# Designing a minibinder against a JAB domain-containing protein

The target is a JAB domain-containing protein from Bacillales.

Target sequence: MTTLYLTETAWSQIRRAVGHYPELETGGILLGYKQDANSWIITFASEPGPNALRMQHSILFDDNYLHRIIKRKTRPNSKIQYIGDWHSHTMPRLTPSRTDKNTFVQKSNQNEYRSNSPIMLIVGYNRQKQLMARGYFLEKGIRSFSKIEVQTSQAAQ

Starting binder: MEELLKEARKIVEEQTENKELVENLMMFYRFLGKNVPESKVKSALKDIVKEMKKQGVKKPGIESNIVLNAAKKKVKKLVFEARGLN

Folding the sequences together gives this model.
Amino acid sequence: MTTLYLTETAWSQIRRAVGHYPELETGGILLGYKQDANSWIITFASEPGPNALRMQHSILFDDNYLHRIIKRKTRPNSKIQYIGDWHSHTMPRLTPSRTDKNTFVQKSNQNEYRSNSPIMLIVGYNRQKQLMARGYFLEKGIRSFSKIEVQTSQAAQ
Amino acid sequence: MEELLKEARKIVEEQTENKELVENLMMFYRFLGKNVPESKVKSALKDIVKEMKKQGVKKPGIESNIVLNAAKKKVKKLVFEARGLN
């Protein structure tokens, strides 16, 4: 069983970002750490940057903005690192498109976005206007997290 | 711009049976058409048709990802240029 944890701060960042763009995809990077073989913790979620291009079914990130966030908020030996990306879907389906899967794999091989066990978080509103999430990680292909849980900041440590 | 986008769909559909690829490319060109002049949209279309022929994307396959990435790069380049960004 694999669990993806988010701090309440990170979840609030995602909810706020999605709320600003209800009819367009948005997204950003995720900072945090892999706690053990079966759990990951997201502590920070960015917006995609001031020059991002948001479309109904695609989001093109502002890479210069995101690289600056990684450089500013992480250090080579710190616990908190870049661990993946998130984006929203404008439809209730939270499974990754073929394009989402390709981008996920290609980013994992880039120096600026390097991570040993990268994750992809997809969010979107269901018909009851509740923000839902599905999480994926890359270990011998793309795999789904069994569970996603929002924690208090105390639990995230 | 509407007539250009109608012709663009026909041109892309002639190169591939992959409906998902067609819809993704058309999303990019509709977005591009809201942000750049028709001449730039035409340039992007010529480039992607060349890439589709080079990759051989008539049927679904891995080659579709290469075409989509090329399209993304061109859209980003042209919109950034139109906005005065680098």
């Amino acid at each position: 069983m694999t669990t993806l944890y988010l701090t309440e701060t990170a979840w609030s960042q995602i909810r706020r970002a999605v709320g600003h763009y209800p009819e367009l995809e948005t997204g950003g990077i995720l900072l945090g750490y892999k706690q053990d073989a079966n759990s990951w913790i997201i502590t920070f979620a960015s917006e995609p940057g001031p020059n991002a291009l948001r479309m109904q079914h695609s989001i093109l990130f502002d890479d210069n903005y995101l690289h600056r966030i990684i450089k500013r908020k992480t250090r080579p030996n710190s616990k908190i690192q870049y661990i993946g990306d998130w984006h929203s879907h404008t439809m209730p389906r939270l499974t990754p498109s073929r394009t989402d899967k390709n981008t996920f794999v290609q980013k994992s091989n880039q120096n600026e976005y390097r991570s040993n066990s990268p994750i992809m978080l997809i969010v979107g509103y269901n018909r009851q206007k509740q923000l839902m999430a599905r999480g994926y990680f890359l270990e011998k292909g793309i795999r789904s997290f069994s569970k996603i849980e929002v924690q208090t900041s105390q639990a995230a440590q | 711009m509407e007539e250009l986008l109608k012709e663009a769909r026909k041109i892309v559909e002639e190169q591939t049976e992959n409906k998902e690829l067609v819809e993704n490319l058309m999303m990019f060109y509709r977005f591009l058409g809201k942000n750049v002049p028709e001449s730039k949209v035409k340039s992007a279309l010529k480039d992607i048709v060349k890439e589709m022929k080079k990759q051989g994307v008539k049927k679904p396959g891995i080659e579709s990802n290469i075409v989509l990435n090329a399209a993304k790069k061109k859209v980003k380049k042209l919109v950034f240029e139109a906005r005065g960004l680098n």

None of these binders has been made or tested; all structures and outcomes are computed predictions.

## Round 1: phenylalanine 31 to tryptophan

Q: The binder's Phe31, in helix 2, rests against target Leu53 and Met55. Any binding benefit from tryptophan?

A: None. It's a predicted liability, and the starting design remains the current lead. No reliable pose emerges, but the larger ring may fit poorly.

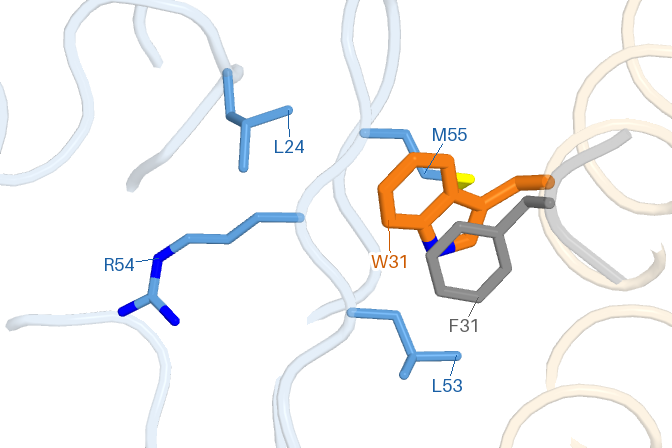
Phenylalanine 31 to tryptophan beside Leu53 and Met55, with the old side chain gray, the new orange and target residues blue. Dashes in these pictures mark polar contacts in a single prediction; the text follows the consensus of the predictions, so the two can differ.

## Round 2: phenylalanine 80 to tyrosine

Q: Phe80, in binder helix 4, touches target Asn51 and Leu53. Does the tyrosine variant retain, exceed or fall short of the current lead's binding?

A: It far exceeds it in the prediction and is carried forward. The ring keeps both contacts, and a hydrogen bond to Asn51's backbone appears, probably through the added hydroxyl. Binder Lys76 also gains contact with target Leu60.

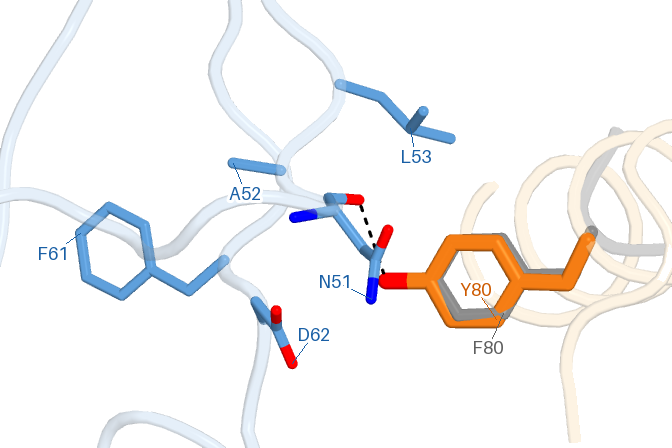
Phenylalanine 80 to tyrosine beside target Asn51 and Leu53.

## Round 3: asparagine 69 to methionine, leucine 85 to proline

Q: The binder's Asn69 (helix 4) hydrogen-bonds to target Gln106, and its Leu85 (loop) touches target Asn51. What would you expect these substitutions to do to binding?

A: Probably weaken it greatly. There is no dependable pose. Methionine lacks asparagine's amide and proline constrains the backbone, so either could be responsible.

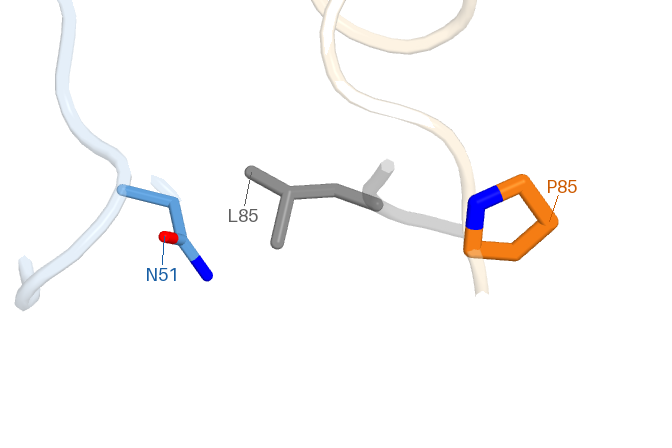
Leucine 85 to proline, overlaid on the earlier pose, near target Asn51.

## Round 4: proline 37 to leucine, asparagine 65 to aspartate

Q: The binder's Pro37 (loop) has no lasting target contact, while its Asn65 (helix 4) touches target Asn102. Any benefit from this pair?

A: None; predicted binding weakens. Asp65 keeps that contact and adds a salt bridge to target Arg98, while Leu37 stays off the interface. The contacts don't explain the decline.

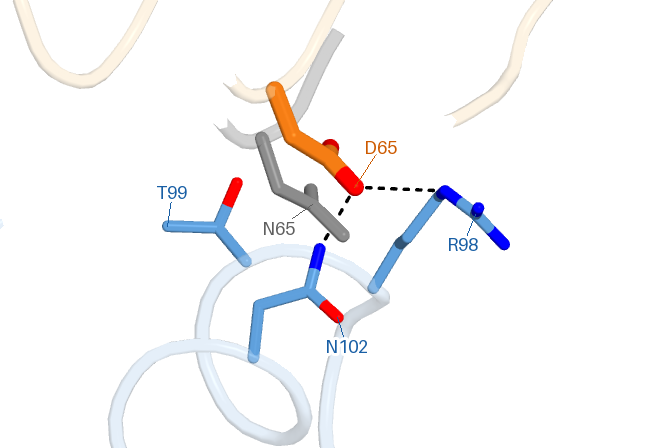
Asparagine 65 to aspartate beside target Arg98 and Asn102.

## Round 5: asparagine 24 to glutamate, lysine 76 to arginine

Q: Binder Asn24 (helix 2) grazes target Thr99. Binder Lys76 (helix 4) touches the target's Leu60, hydrogen-bonds to its Phe61 backbone and pairs with its Asp63. Does this variant retain, exceed or fall short of the current lead's binding?

A: It is predicted to fall short. Both new residues keep the old contacts, leaving the cause unclear.

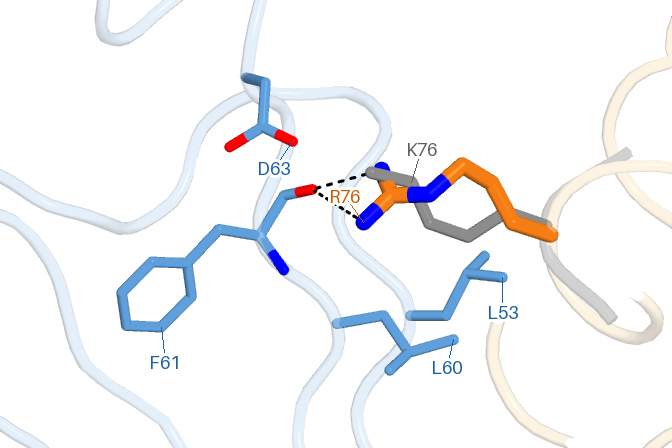
Lysine 76 to arginine beside target Leu60, Phe61 and Asp63.

## Round 6: lysine 72 to asparagine

Q: Binder Lys72 (helix 4) lies against target Leu60 and hydrogen-bonds to target Thr103. What might asparagine do to binding, if anything?

A: Probably weaken it sharply. No trustworthy pose results, but asparagine may be too short to cover Leu60 as lysine's hydrocarbon stem does.

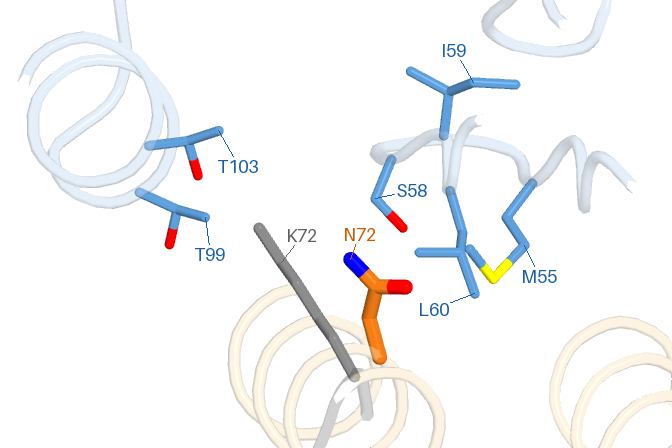
Lysine 72 to asparagine near target Leu60 and Thr103.

## Round 7: leucine 68 to lysine

Q: Binder Leu68 (helix 4) brushes target Thr99. Any binding benefit from lysine?

A: None. It's a large predicted liability. Lys68 finds no steady partner and the pose shifts, costing binder Met27 its contact with target Ser58, and binder Asn69 and Lys72 their hydrogen bonds. A charge may be hard to accommodate here.

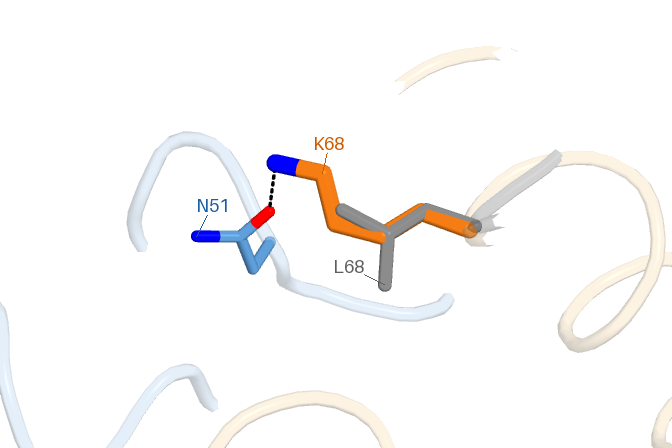
Leucine 68 to lysine, with the old binder overlaid on the new pose and target Asn51 drawn.

## Round 8: asparagine 69 to aspartate, tyrosine 80 to phenylalanine

Q: Binder Asn69 and Tyr80 hydrogen-bond to target Gln106 and Asn51, respectively. Does this variant retain, exceed or fall short of the current lead's binding?

A: It falls far short in the model. Both bonds vanish, and binder Lys76 leaves target Leu60. Round 2 suggests the missing hydroxyl matters; aspartate's share is unknown.

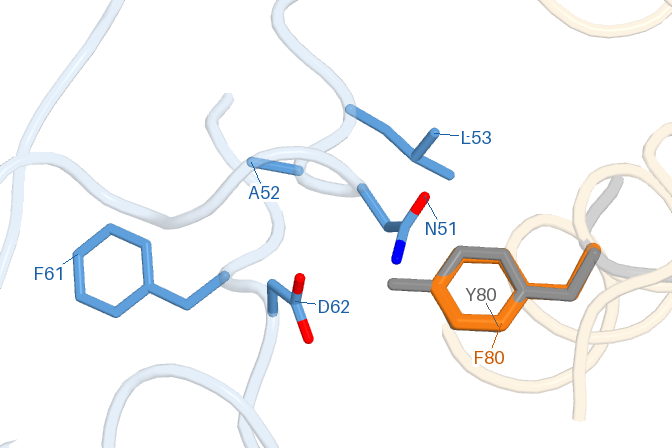
Tyrosine 80 to phenylalanine beside target Asn51 and Leu53.

## Round 9: glycine 61 to aspartate, tyrosine 80 to leucine

Q: The binder's Gly61 (loop) skims target Arg98, and its Tyr80 holds target Asn51 and Leu53. What would you expect of binding after these substitutions?

A: Probably a steep drop. The pose is uncertain. Leucine lacks both ring and hydroxyl, and replacing glycine may also strain the loop.

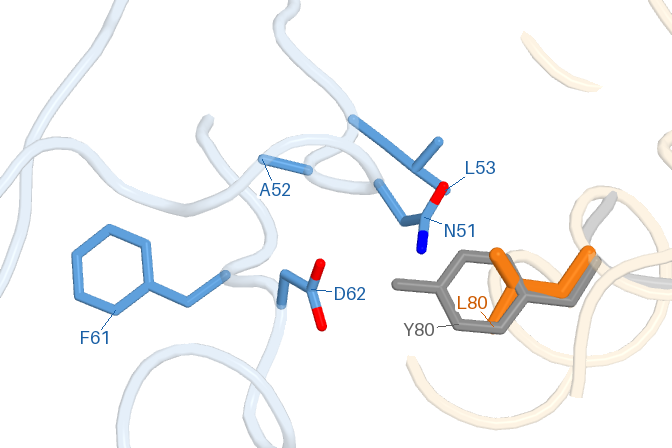
Tyrosine 80 to leucine, overlaid on the earlier pose, near target Asn51 and Leu53.

## Round 10: methionine 27 to glutamate, phenylalanine 28 to tyrosine

Q: In binder helix 2, Met27 touches target Met55, His57 and Ser58, and Phe28 also touches Met55. Any binding benefit from this pair?

A: Yes, a predicted benefit, and both are carried forward. Glu27 still touches Met55 and His57, and hydrogen-bonds to the target backbone at Gln56, His57 and Ser58, plus Ser58's side chain. Tyr28 stays against Met55, while binder Lys72 loses its bond to target Thr103. A carboxylate suits a loop's exposed backbone amides, a likely explanation, though the substitutions aren't separated.

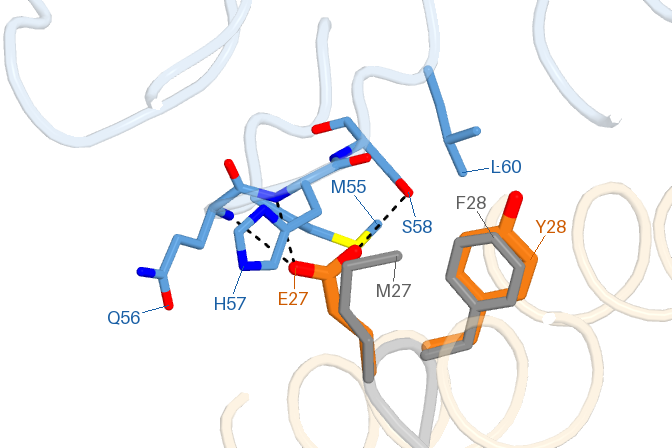
Methionine 27 to glutamate and phenylalanine 28 to tyrosine beside target Met55 through Ser58.

## Round 11: phenylalanine 31 to valine

Q: Binder Phe31 spans target Leu53 and Met55. Does the valine variant retain, exceed or fall short of the current lead's binding?

A: Its computed binding falls short. Val31 reaches only Met55, and binder Tyr80 loses its Leu53 contact and its bond to target Asn51. With round 1, this suggests phenylalanine's size fits best.

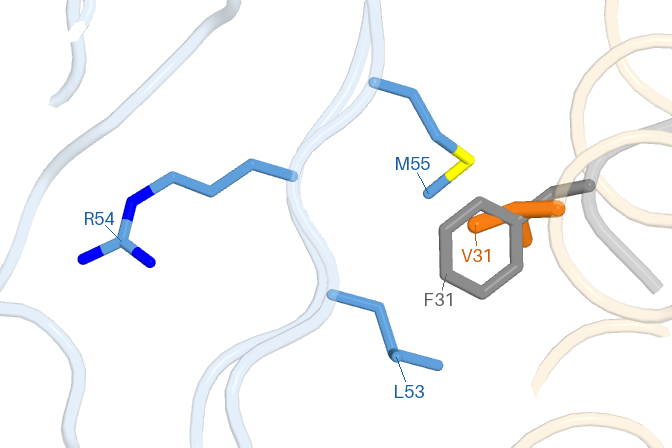
Phenylalanine 31 to valine beside target Leu53 and Met55.

## Round 12: glutamate 27 to valine, tyrosine 28 to leucine

Q: The binder's Glu27 bonds to target Gln56 through Ser58, and its Tyr28 touches target Met55. What might these substitutions do to binding?

A: Probably weaken it greatly. Leu28 still meets Met55, but Val27 only grazes Met55 and Ser58. The lost hydrogen bonds are the likeliest cause.

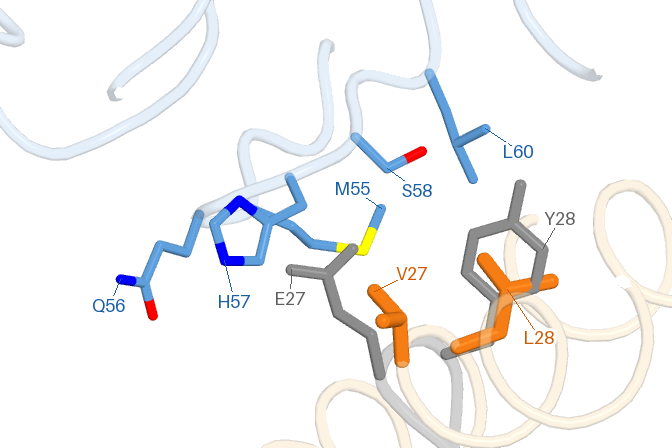
Glutamate 27 to valine and tyrosine 28 to leucine beside target Met55 through Ser58.

## Round 13: lysine 72 to arginine, lysine 76 to histidine

Q: Both binder lysines touch target Leu60, and Lys76 also engages target Phe61 and Asp63. Any benefit from this pair?

A: None. It's a major predicted liability. Arg72 keeps Leu60 and adds target Ser58, Ile59 and Thr99, but His76 makes only glancing contacts. Binder Glu27 loses its bonds to Ser58, and binder Asn24 its bond to Thr99. Shorter, mostly neutral histidine probably cannot sustain the salt bridge, and arginine may compete for Ser58.

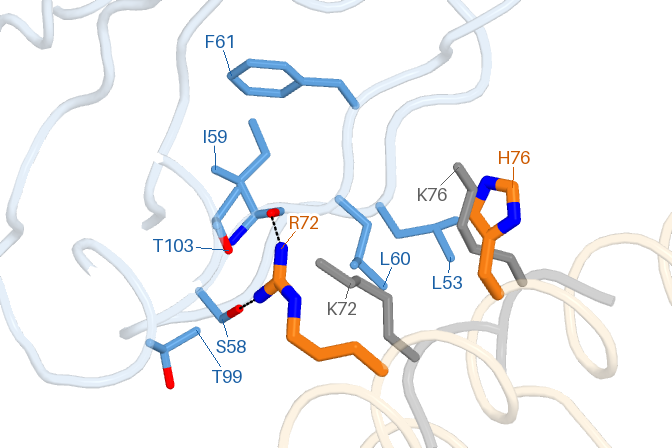
Lysine 72 to arginine and lysine 76 to histidine around target Ser58 through Phe61.

## Round 14: asparagine 18 to aspartate, tyrosine 28 to phenylalanine

Q: The binder's Asn18 (loop) has no steady target partner, and its Tyr28 touches target Met55. Does this variant retain, exceed or fall short of the current lead's binding?

A: It is predicted to exceed it, and both substitutions are kept. Asp18 forms a salt bridge with target Arg98, Phe28 keeps Met55, and binder Val75 gains target Leu60. The charge pair plausibly helps, though removing the hydroxyl may too.

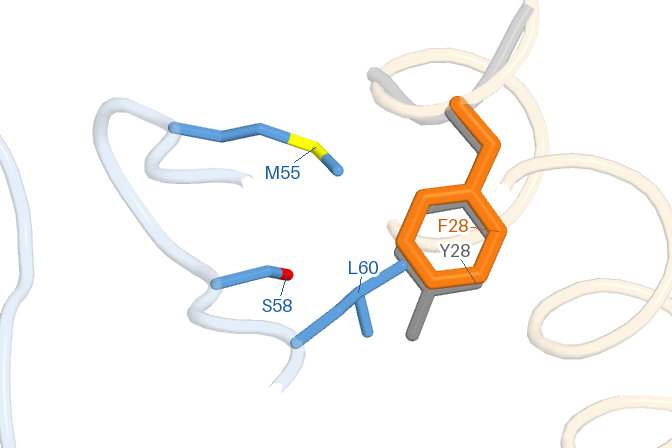
Tyrosine 28 to phenylalanine near target Met55, Ser58 and Leu60.

## Round 15: glutamate 27 to histidine, lysine 76 to leucine

Q: The binder's Glu27 bonds to target Gln56 through Ser58, and its Lys76 to target Phe61 and Asp63. What would you expect this pair to do to binding?

A: Probably weaken it severely. The binder cannot be placed reliably, perhaps because both charged anchors are gone.

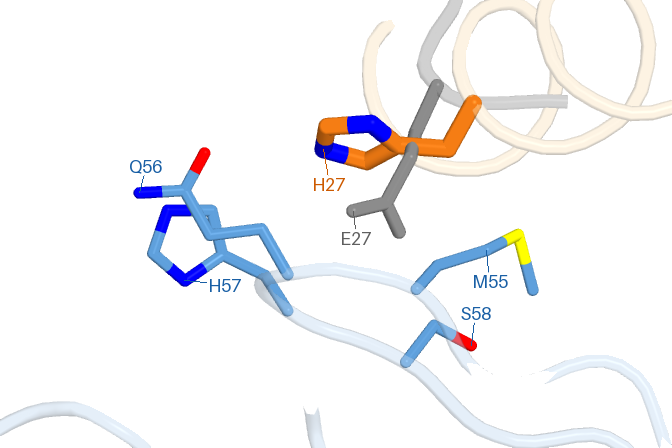
Glutamate 27 to histidine near target Met55 through Ser58.

## Round 16: valine 49 to glutamate

Q: Binder Val49 (helix 3) makes no lasting target contact. Any binding benefit from glutamate?

A: No predicted benefit, no harm, probably because Glu49 also stays off the interface. The current lead keeps valine.

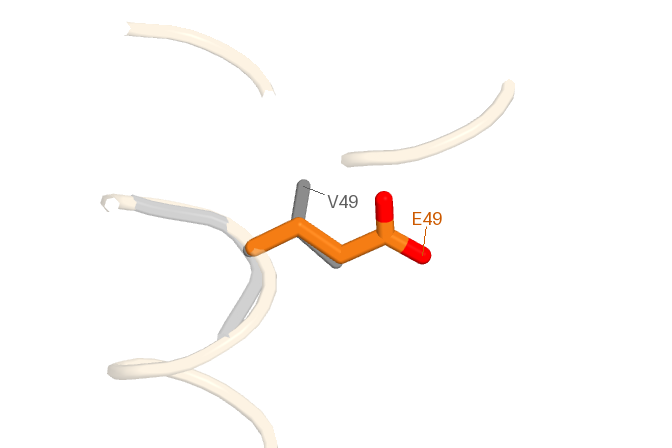
Valine 49 to glutamate, with no target residue close enough to draw.

## Round 17: glutamate 20 to lysine, glutamate 27 to glutamine

Q: In binder helix 2, Glu20 hydrogen-bonds to target Arg98 and Thr99, and Glu27 to target Gln56 through Ser58. Does this variant retain, exceed or fall short of the current lead's binding?

A: It falls short in the prediction. Lys20 merely rests against Arg98, and Gln27 hydrogen-bonds only to target His57's backbone. Binder Asn69 gains a bond to target Asn102, while binder Val75 leaves target Leu60. Lost bonds and repulsion from Arg98 may both contribute.

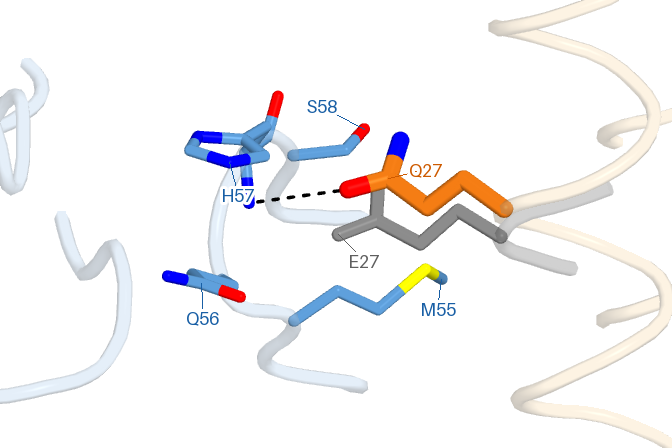
Glutamate 27 to glutamine beside target Met55 through Ser58.

## Round 18: glutamate 20 to tyrosine

Q: Binder Glu20 bonds to the target backbone at Arg98 and Thr99, and to Thr99's side chain. What might tyrosine do to binding, if anything?

A: Probably nothing much, so glutamate stays. Tyr20 touches Arg98, keeps the Thr99 backbone bond and adds one to target Ser97. Binder Asn69 gains target Asn102, but binder Glu27 loses target Ser58's backbone and binder Leu68 leaves Thr99. Gains and losses seem to cancel.

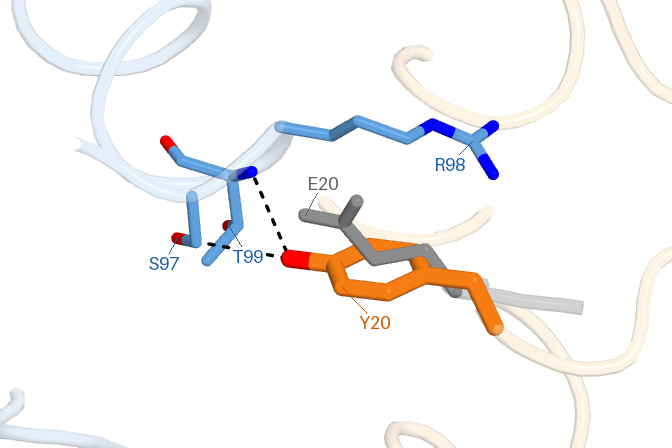
Glutamate 20 to tyrosine beside target Ser97, Arg98 and Thr99.

## What this target wants from a binder

The best design comes from round 14 and is predicted to bind far better than the start. It carries asparagine 18 to aspartate, methionine 27 to glutamate and phenylalanine 80 to tyrosine.

Final binder: MEELLKEARKIVEEQTEDKELVENLMEFYRFLGKNVPESKVKSALKDIVKEMKKQGVKKPGIESNIVLNAAKKKVKKLVYEARGLN

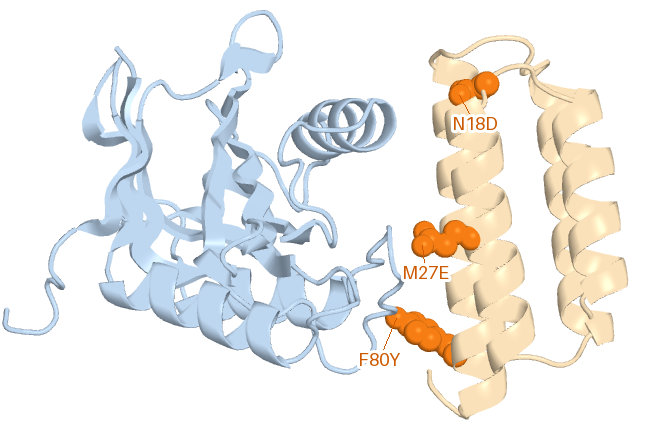
The final complex, with the target pale blue, the binder pale orange and side chains that differ from the start as orange spheres.

The predictions favor binder side chains that pack against the target's loops while hydrogen-bonding to their backbone: tyrosine at 80, glutamate at 27 and lysine at 76, which also pairs with target Asp63. Binder Phe28, Phe31 and Lys72 supply nonpolar cover for target Leu53, Met55 and Leu60. Aspartate at binder position 18 appears to suit target Arg98, and position 20 accepts glutamate or tyrosine.

In the binder, the predictions disfavor tryptophan or valine at 31, lysine at 68 and asparagine at 72. Replacing Glu27, Asn69 or Lys76 also looks costly, although that evidence comes only from paired substitutions.